The target is a DinB family protein from a Phycisphaerae bacterium; the sequence shown may be one domain of it.

Target sequence: MSILRDAILITWKRNRNYAERMVAPLSDAQMIVQPVARVMMNHPAWILSHLNVYAPIAAAMLSRRAFEDPIDHPFGQKSAPSGDARVYPPRATLLADYLRLHDEALRALETADDSVFAEANPIERWRGMHPRIGDMLVTLMVKHESMHLGQLSAWRRAMGMPRVEM

The site combines two kinds of surface. Target helices supply aromatic and greasy side chains (Trp46, Tyr54, Trp126, Met136, Leu140, Met147) among polar ones (His50, Lys143, His144, His148, Gln151). Target loops add Val36, Arg38, Val39, Met40, Met41, Asn42, Gln77 and His130. The binder is a 63-residue minibinder. Every structure and every outcome here is computed by a model, not measured in a laboratory.

Starting design, the first baseline: DYLVDVFAELSGMSKEEVREAFENYEEVKGGDLDEVVEAIEEADDDDRPLVVSIYLDQMMDEF

Modelled complex:
């Protein structure tokens, strides 16, 4: 078993639990609140919608399946949080989707052929910084998710909510 | 310019690094720097570092 797989698994599993505990107690109304006047914070509805773009991509890379470059996805790289609740599913649906997609990526990681990590990143524009699938998976499944969950934690603090332990 | 100076002073980044982050924010992420200027100008002095910190963090997002 690859040390790289094991290292990613530890963080991926811990972040799932962390995200669930941060979002589960929220009301639908809270999911889009901007708690700092005049500041467009990444709020929980956007954060989960955004993360839900990338978990399936990680799963596809691990499984050697084709996937669409997310560059123009409505919740991808160019997206911003919307104050319009109609843009997002209800909290329960959005969280259930996050947990399901996260679990699918977990299973893909557990069953992936070890050789996949050394293969070239299939998205050319990512390859300069992340030349191999293994490099990209560390980014998508460790760095990127952890950073956005940190933003979610900061949003909760701005809302006056208690810290959730990782 | 004004926004570059504010972000550089409060973040410790060079003006060049801030300018590159702003270009990335507008060109790649589709961000609106006019909204950022408005937020900075309307923030109370006590809140301004928080506003800068939040926007800087979001400008540094790669995906």
């Amino acid at each position: 078993m690859s040390i790289l797989r094991d290292a990613i698994l530890i963080t991926w599993k811990r972040n799932r639990n962390y995200a669930e505990r941060m979002v589960a107690p929220l009301s639908d109304a809270q999911m889009i609140v901007q708690p700092v006047a005049r500041v467009m914070m990444n709020h929980p509805a956007w954060i989960l919608s955004h993360l839900n773009v990338y978990a399936p991509i990680a799963a596809a890379m691990l499984s050697r399946r084709a996937f669409e470059d997310p560059i123009d996805h409505p919740f991808g790289q160019k997206s911003a949080p919307s104050g319009d609740a109609r843009v997002y599913p209800p909290r329960a649906t959005l969280l259930a989707d996050y947990l399901r997609l996260h679990d699918e990526a977990l299973r893909a990681l557990e069953t992936a052929d070890d050789s996949v990590f050394a293969e070239a990143n299939p998205i050319e524009r990512w390859r300069g910084m992340h030349p191999r699938i293994g490099d990209m998976l560390v980014t998508l499944m460790v760095k990127h998710e952890s950073m956005h969950l940190g933003q979610l934690s900061a949003w909760r603090r701005a809302m006056g909510m208690p810290r959730v332990e990782m | 310019d004004y926004l570059v100076d504010v972000f550089a002073e409060l973040s410790g980044m060079s003006k060049e690094e801030v300018r590159e982050a702003f270009e990335n924010y507008e060109e790649v992420k589709g961000g609106d720097l006019d909204e950022v200027v408005e937020a900075i100008e309307e923030a109370d002095d006590d809140d301004r570092p928080l506003v800068v910190s939040i926007y800087l963090d979001q400008m540094m997002d790669e995906f």

## Candidate 1: p.Glu62Asn

Glu62 is the next-to-last binder residue, in the C-terminal loop. What happens when neutral asparagine takes its place?

Prediction: the candidate is predicted to bind more weakly, so the baseline stays. In the baseline, binder Glu62 forms a salt bridge with target Lys143. Asn62 has no reliably modelled position there. A likely reason is the lost negative charge, which asparagine cannot supply opposite a lysine.

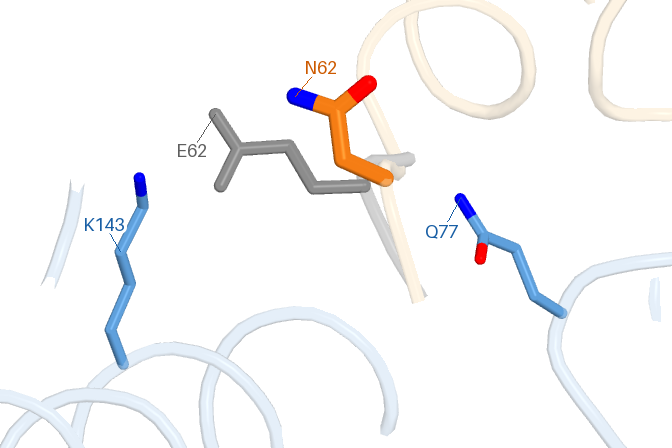
Close-up of p.Glu62Asn, old side chain gray and new one orange, with target Gln77 and Lys143 in blue. Only one of the repeated predictions is pictured each time, with dashes for its possible hydrogen bonds; the text counts only contacts that most of the models share.

## Candidate 2: p.Gln58Lys

Gln58 lies on binder helix 4. Does a longer, positively charged lysine serve better or worse?

Prediction: neither; the candidate is about level with the baseline, which is kept. Gln58 hydrogen-bonds to the backbone of target Met40 and Asn42 and touches Met41 and Asn42. Lys58 keeps the Met40 backbone bond and the Asn42 contact. Nearby, binder Asp61 switches its hydrogen bond from target Gln151 to His148. The retained contacts may be enough to hold the prediction steady.

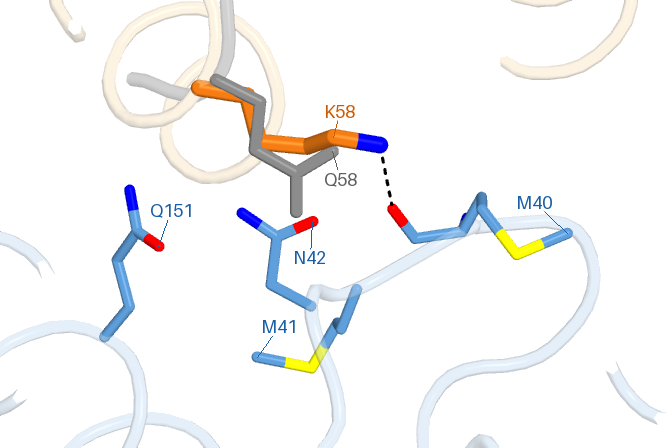
Close-up of p.Gln58Lys, with target Met40, Met41, Asn42 and Gln151 drawn.

## Candidate 3: p.Val28Asn

Val28 sits on binder helix 2. How does the design respond when this greasy residue becomes polar?

Prediction: the candidate is a better predicted binder and becomes the baseline, carrying Asn28 forward. Val28 only packs against target Gln77, whereas Asn28 makes a hydrogen bond to Gln77 through its own backbone. A polar residue probably suits a polar glutamine better than valine does.

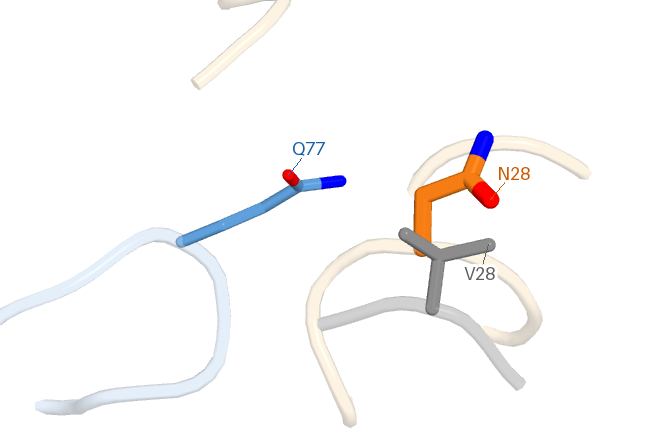
Close-up of p.Val28Asn, with target Gln77 drawn.

## Candidate 4: p.Asp57Ser

Asp57 is on binder helix 4. Is a small, neutral serine an improvement on the charged aspartate?

Prediction: yes, this candidate is predicted to bind more tightly, and Ser57 joins Asn28 in the baseline. Asp57 hydrogen-bonds to target Gln151; Ser57 does so too, adding a second bond from its backbone. Binder Glu38 also gains a salt bridge with target Arg38, while binder Leu50 and Ile54 lose contact with target Val36. Serine may suit the uncharged Gln151, but the contacts do not show how much each shift matters.

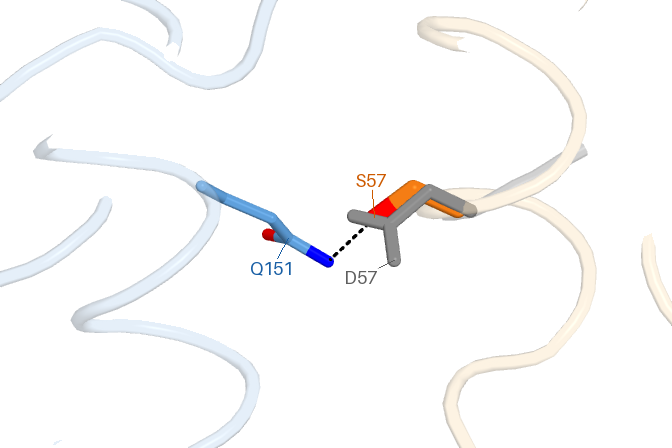
Close-up of p.Asp57Ser, with target Gln151 drawn.

## Candidate 5: p.Asn24Phe

Asn24 is on binder helix 2. Could a large aromatic side chain find something to hold here?

Prediction: the replacement makes a poorer predicted binder and is not kept. Asn24 has no steady contact with the target, and Phe24 manages only a marginal one with Gln77. Meanwhile the salt bridge between binder Glu38 and target Arg38 disappears, and binder Asp61 trades target Gln151 for Met147 and His148. The bulky ring seems to gain too little to offset these changes.

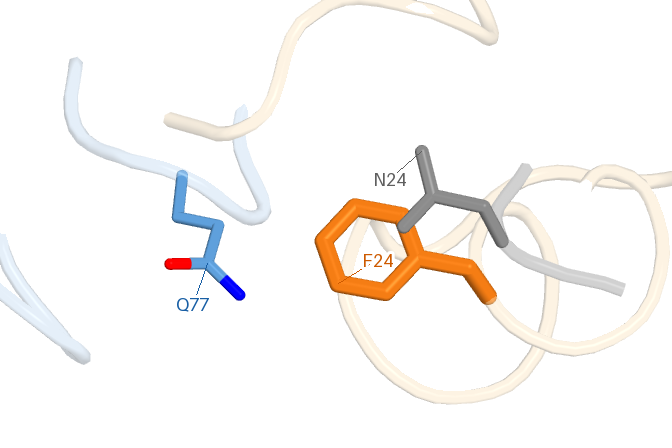
Close-up of p.Asn24Phe, with target Gln77 drawn.

## Candidate 6: p.Phe63Tyr

Phe63 is the binder's last residue. What does adding one hydroxyl group to its ring do?

Prediction: the candidate is predicted to bind more weakly, leaving the baseline unchanged. Phe63 packs among target Tyr54, Trp126, Met136, Thr139, Leu140 and His144. Tyr63 keeps most of that packing and gains hydrogen bonds to target His130 and, through its backbone, Tyr54. It loses Leu140, however, and binder Glu62 loses its own bond to His130. The polar hydroxyl is perhaps unwelcome in a largely greasy pocket.

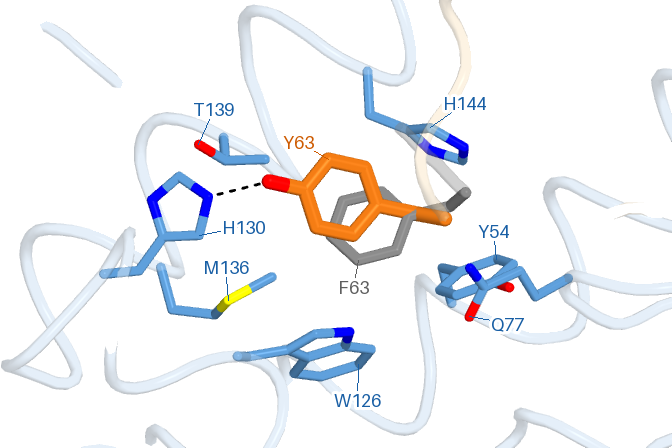
Close-up of p.Phe63Tyr, with target Tyr54, Gln77, Trp126, His130, Met136, Thr139 and His144 drawn.

## Candidate 7: p.Ile54Lys

Ile54 is on binder helix 4. Can a charged lysine stand in for it?

Prediction: no; this is a much poorer predicted binder, and Ile54 remains. Ile54 packs against target Val39 and Met41, two greasy loop residues. The model finds no dependable placement for Lys54. Putting a positive charge against such a greasy patch is the probable problem.

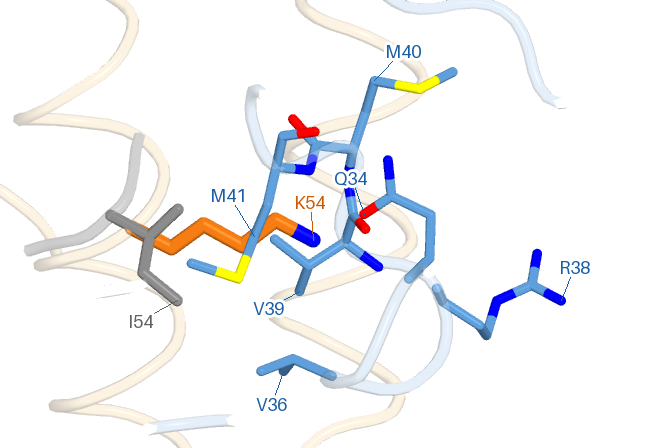
Close-up of p.Ile54Lys, the variant laid onto the earlier design's pose, with target Gln34, Val36, Arg38, Val39, Met40 and Met41 drawn.

## Candidate 8: p.Asp61Glu

Asp61 is in the binder's C-terminal loop. Does one extra carbon in the side chain matter when the charge is unchanged?

Prediction: it does, and the candidate is a better predicted binder. The baseline now carries Asn28, Ser57 and Glu61. Asp61 bonds only to target Gln151, while Glu61 bonds to both Asn42 and Gln151 and touches Met147 and His148. Binder Phe63 shifts too, gaining Gln77 and a backbone bond to His144 but losing Trp126, and Ser57 loses its backbone bond. Glutamate's greater length plausibly explains its wider reach.

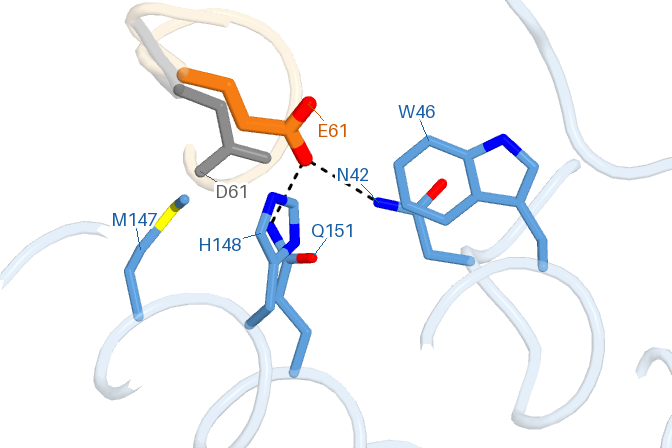
Close-up of p.Asp61Glu, with target Asn42, Trp46, Met147, His148 and Gln151 drawn.

## Candidate 9: p.Asn28Val

This replacement returns binder position 28, on helix 2, to valine, now alongside Ser57 and Glu61. Does it still matter?

Prediction: it matters greatly; the candidate is predicted to bind far more weakly, and Asn28 stays. The backbone hydrogen bond from Asn28 to target Gln77 is gone, leaving Val28 merely packed against that residue. Binder Glu62 also loses its packing on target His130. This agrees with the earlier swap in the other direction: polar asparagine appears to suit Gln77 better.

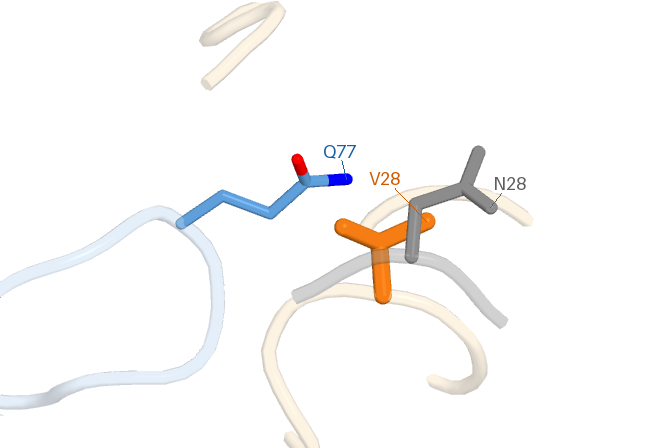
Close-up of p.Asn28Val, with target Gln77 drawn.

## Candidate 10: p.Lys29Arg

Lys29 is in the loop after binder helix 2. Is arginine, with the same charge, an equal substitute?

Prediction: not quite equal; it is a poorer predicted binder, and Lys29 is retained. Both side chains hydrogen-bond to the backbone of target Gln77, so the listed contacts do not explain the drop. Arginine's larger head group may fit less easily, but that is only a guess.

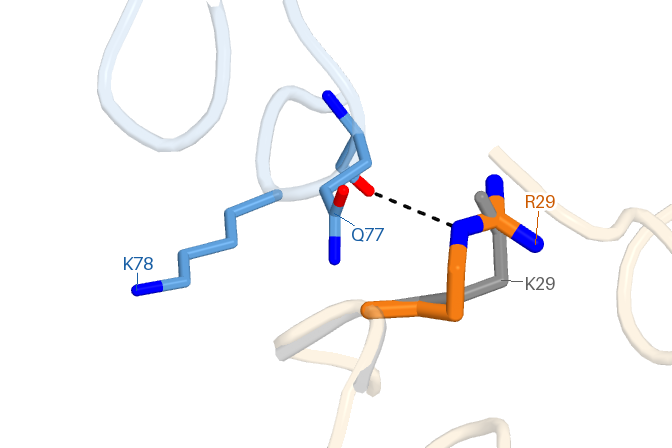
Close-up of p.Lys29Arg, with target Gln77 and Lys78 drawn.

## Candidate 11: p.Ala21Ile

Ala21 is on binder helix 2. What follows from a bulkier greasy side chain here?

Prediction: almost nothing changes, and the baseline stands. Neither Ala21 nor Ile21 has a steady contact with the target. That absence fits the flat result.

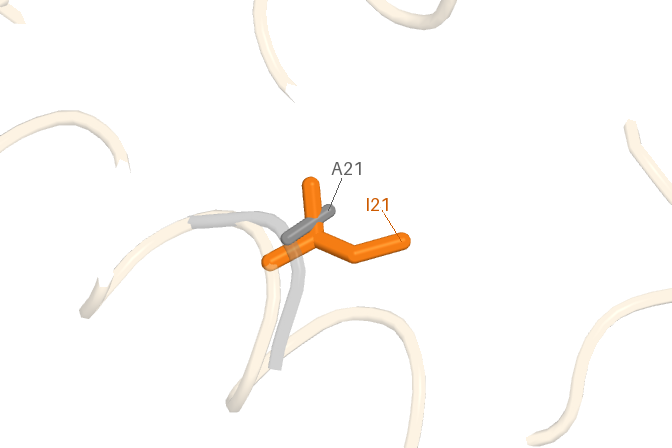
Close-up of p.Ala21Ile, where no target residue is close enough to be drawn.

## Candidate 12: p.Lys29Tyr

Binder position 29 is tested again. What if the flexible, charged lysine becomes an aromatic tyrosine?

Prediction: the candidate is predicted to bind far more weakly, so Lys29 stays. Lys29 hydrogen-bonds to the backbone of target Gln77; Tyr29 only packs against that residue. Binder Gln58 also loses its bond to the backbone of target Asn42. The loss of lysine's charged, hydrogen-bonding end is a reasonable suspect.

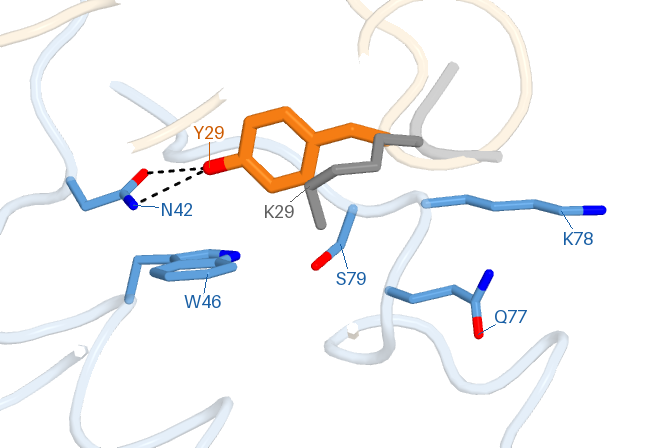
Close-up of p.Lys29Tyr, with target Asn42, Trp46, Gln77, Lys78 and Ser79 drawn.

## Candidate 13: p.Gln58Ile

Binder position 58, on helix 4, now receives a purely greasy side chain. Is its polarity needed?

Prediction: apparently not, since the candidate and the baseline come out nearly even; Gln58 is kept. Gln58 bonds to the backbone of target Met40 and Asn42 and packs on Asn42. Ile58 keeps only the packing. As with lysine here, contact with Asn42 survives, which may be what the position mainly offers.

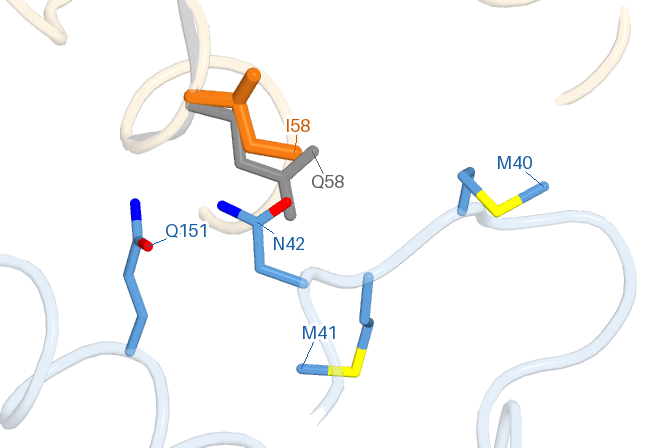
Close-up of p.Gln58Ile, with target Met40, Met41, Asn42 and Gln151 drawn.

## Candidate 14: p.Tyr55Arg

Tyr55 is on binder helix 4. Can a long, charged arginine replace its aromatic ring?

Prediction: the replacement gives a much poorer predicted binder and is dropped. Tyr55 packs on target Val39 and hydrogen-bonds to the backbone of Met40. Arg55 still packs on Val39 but loses that bond, and binder Gln58 loses its contacts with target Asn42. Binder Leu50 gains Val36, evidently without compensating. A charged side chain probably suits greasy Val39 less well than an aromatic one.

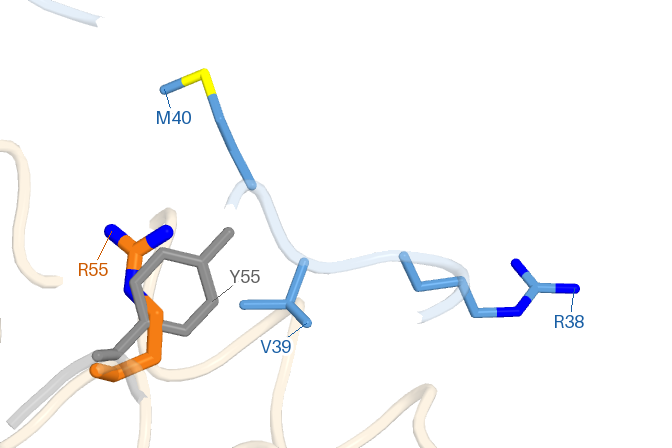
Close-up of p.Tyr55Arg, with target Arg38, Val39 and Met40 drawn.

## Candidate 15: p.Phe63Val

The binder's final residue is tested again. Is a small greasy side chain enough?

Prediction: no, the candidate is predicted to bind far more weakly, and Phe63 remains. Phe63 packs on target Tyr54, Gln77, Met136, Thr139, Leu140 and His144; Val63 keeps only Tyr54 and His144. Backbone bonds to His50 and His144 give way to one with Tyr54. Binder Asn28, Tyr55 and Gln58 each lose a hydrogen bond as well. Valine is likely too small to fill the space.

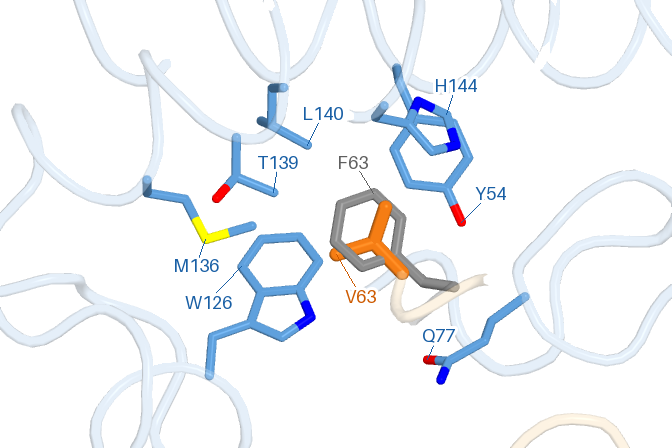
Close-up of p.Phe63Val, with target Tyr54, Gln77, Trp126, Met136, Thr139, Leu140 and His144 drawn.

## Candidate 16: p.Glu62Met

Binder position 62 comes up once more, in the C-terminal loop. Can uncharged, greasy methionine do glutamate's work?

Prediction: it cannot; this is a far poorer predicted binder, and Glu62 stays. Glu62 now hydrogen-bonds to and packs on target His130. Met62 loses both contacts, offering a backbone bond to Gln77 instead, while binder Asn28 loses its own bond to Gln77. Phe63 gains Trp126 but gives up Gln77 and Leu140. As with asparagine, the missing negative charge is a plausible cause.

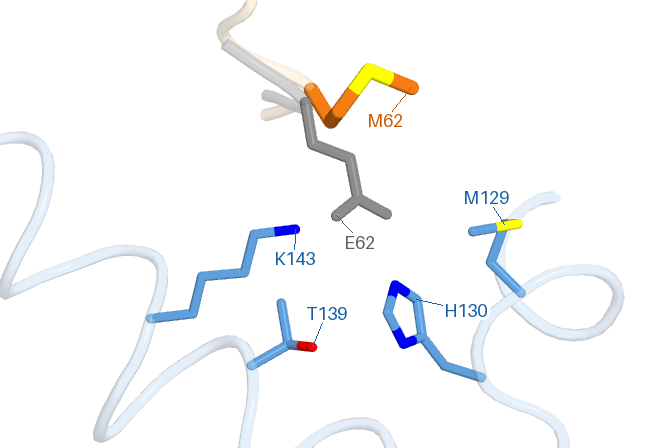
Close-up of p.Glu62Met, with target Met129, His130, Thr139 and Lys143 drawn.

## The final design and its lessons

The overall best is the baseline carrying p.Val28Asn/p.Asp57Ser/p.Asp61Glu, predicted to bind far more tightly than the starting design.

Final design: DYLVDVFAELSGMSKEEVREAFENYEENKGGDLDEVVEAIEEADDDDRPLVVSIYLSQMMEEF

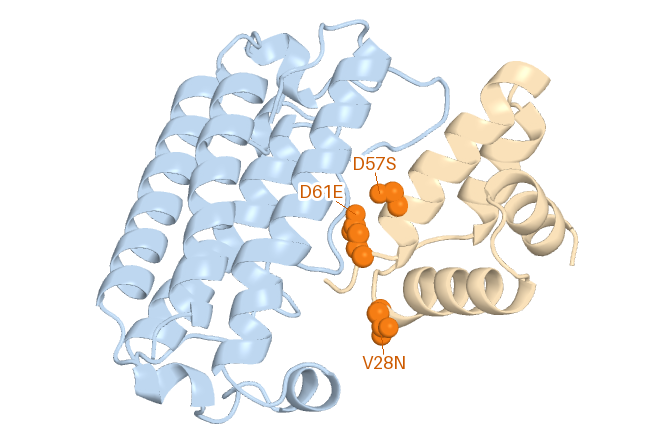
The whole final complex, target pale blue and binder pale orange, with side chains that differ from the start as orange spheres.

What does this target want from a binder? The predictions favor an aromatic, hydroxyl-free end at position 63: phenylalanine fills the pocket around target Tyr54, Met136 and Leu140 better than tyrosine, and much better than valine. Beside it, they favor glutamate at 62, near target Lys143 and His130, and at 61, where it reaches Asn42 and Gln151.

On helix 4, Ile54 and Tyr55 meet the greasy loop around target Val39, and the charged replacements tried there fare badly. Serine at 57 is preferred to aspartate beside Gln151. Position 58 tolerates glutamine, lysine or isoleucine.

Near target Gln77, asparagine at 28 is favored over valine in both directions tested, and lysine at 29 over arginine or, more strongly, tyrosine. Away from the contacts, bulk brings no predicted gain: isoleucine at 21 is neutral and phenylalanine at 24 is harmful. Several replacements also shift neighboring contacts, so these reasons remain inferences, and whether any of these designs really binds is unknown.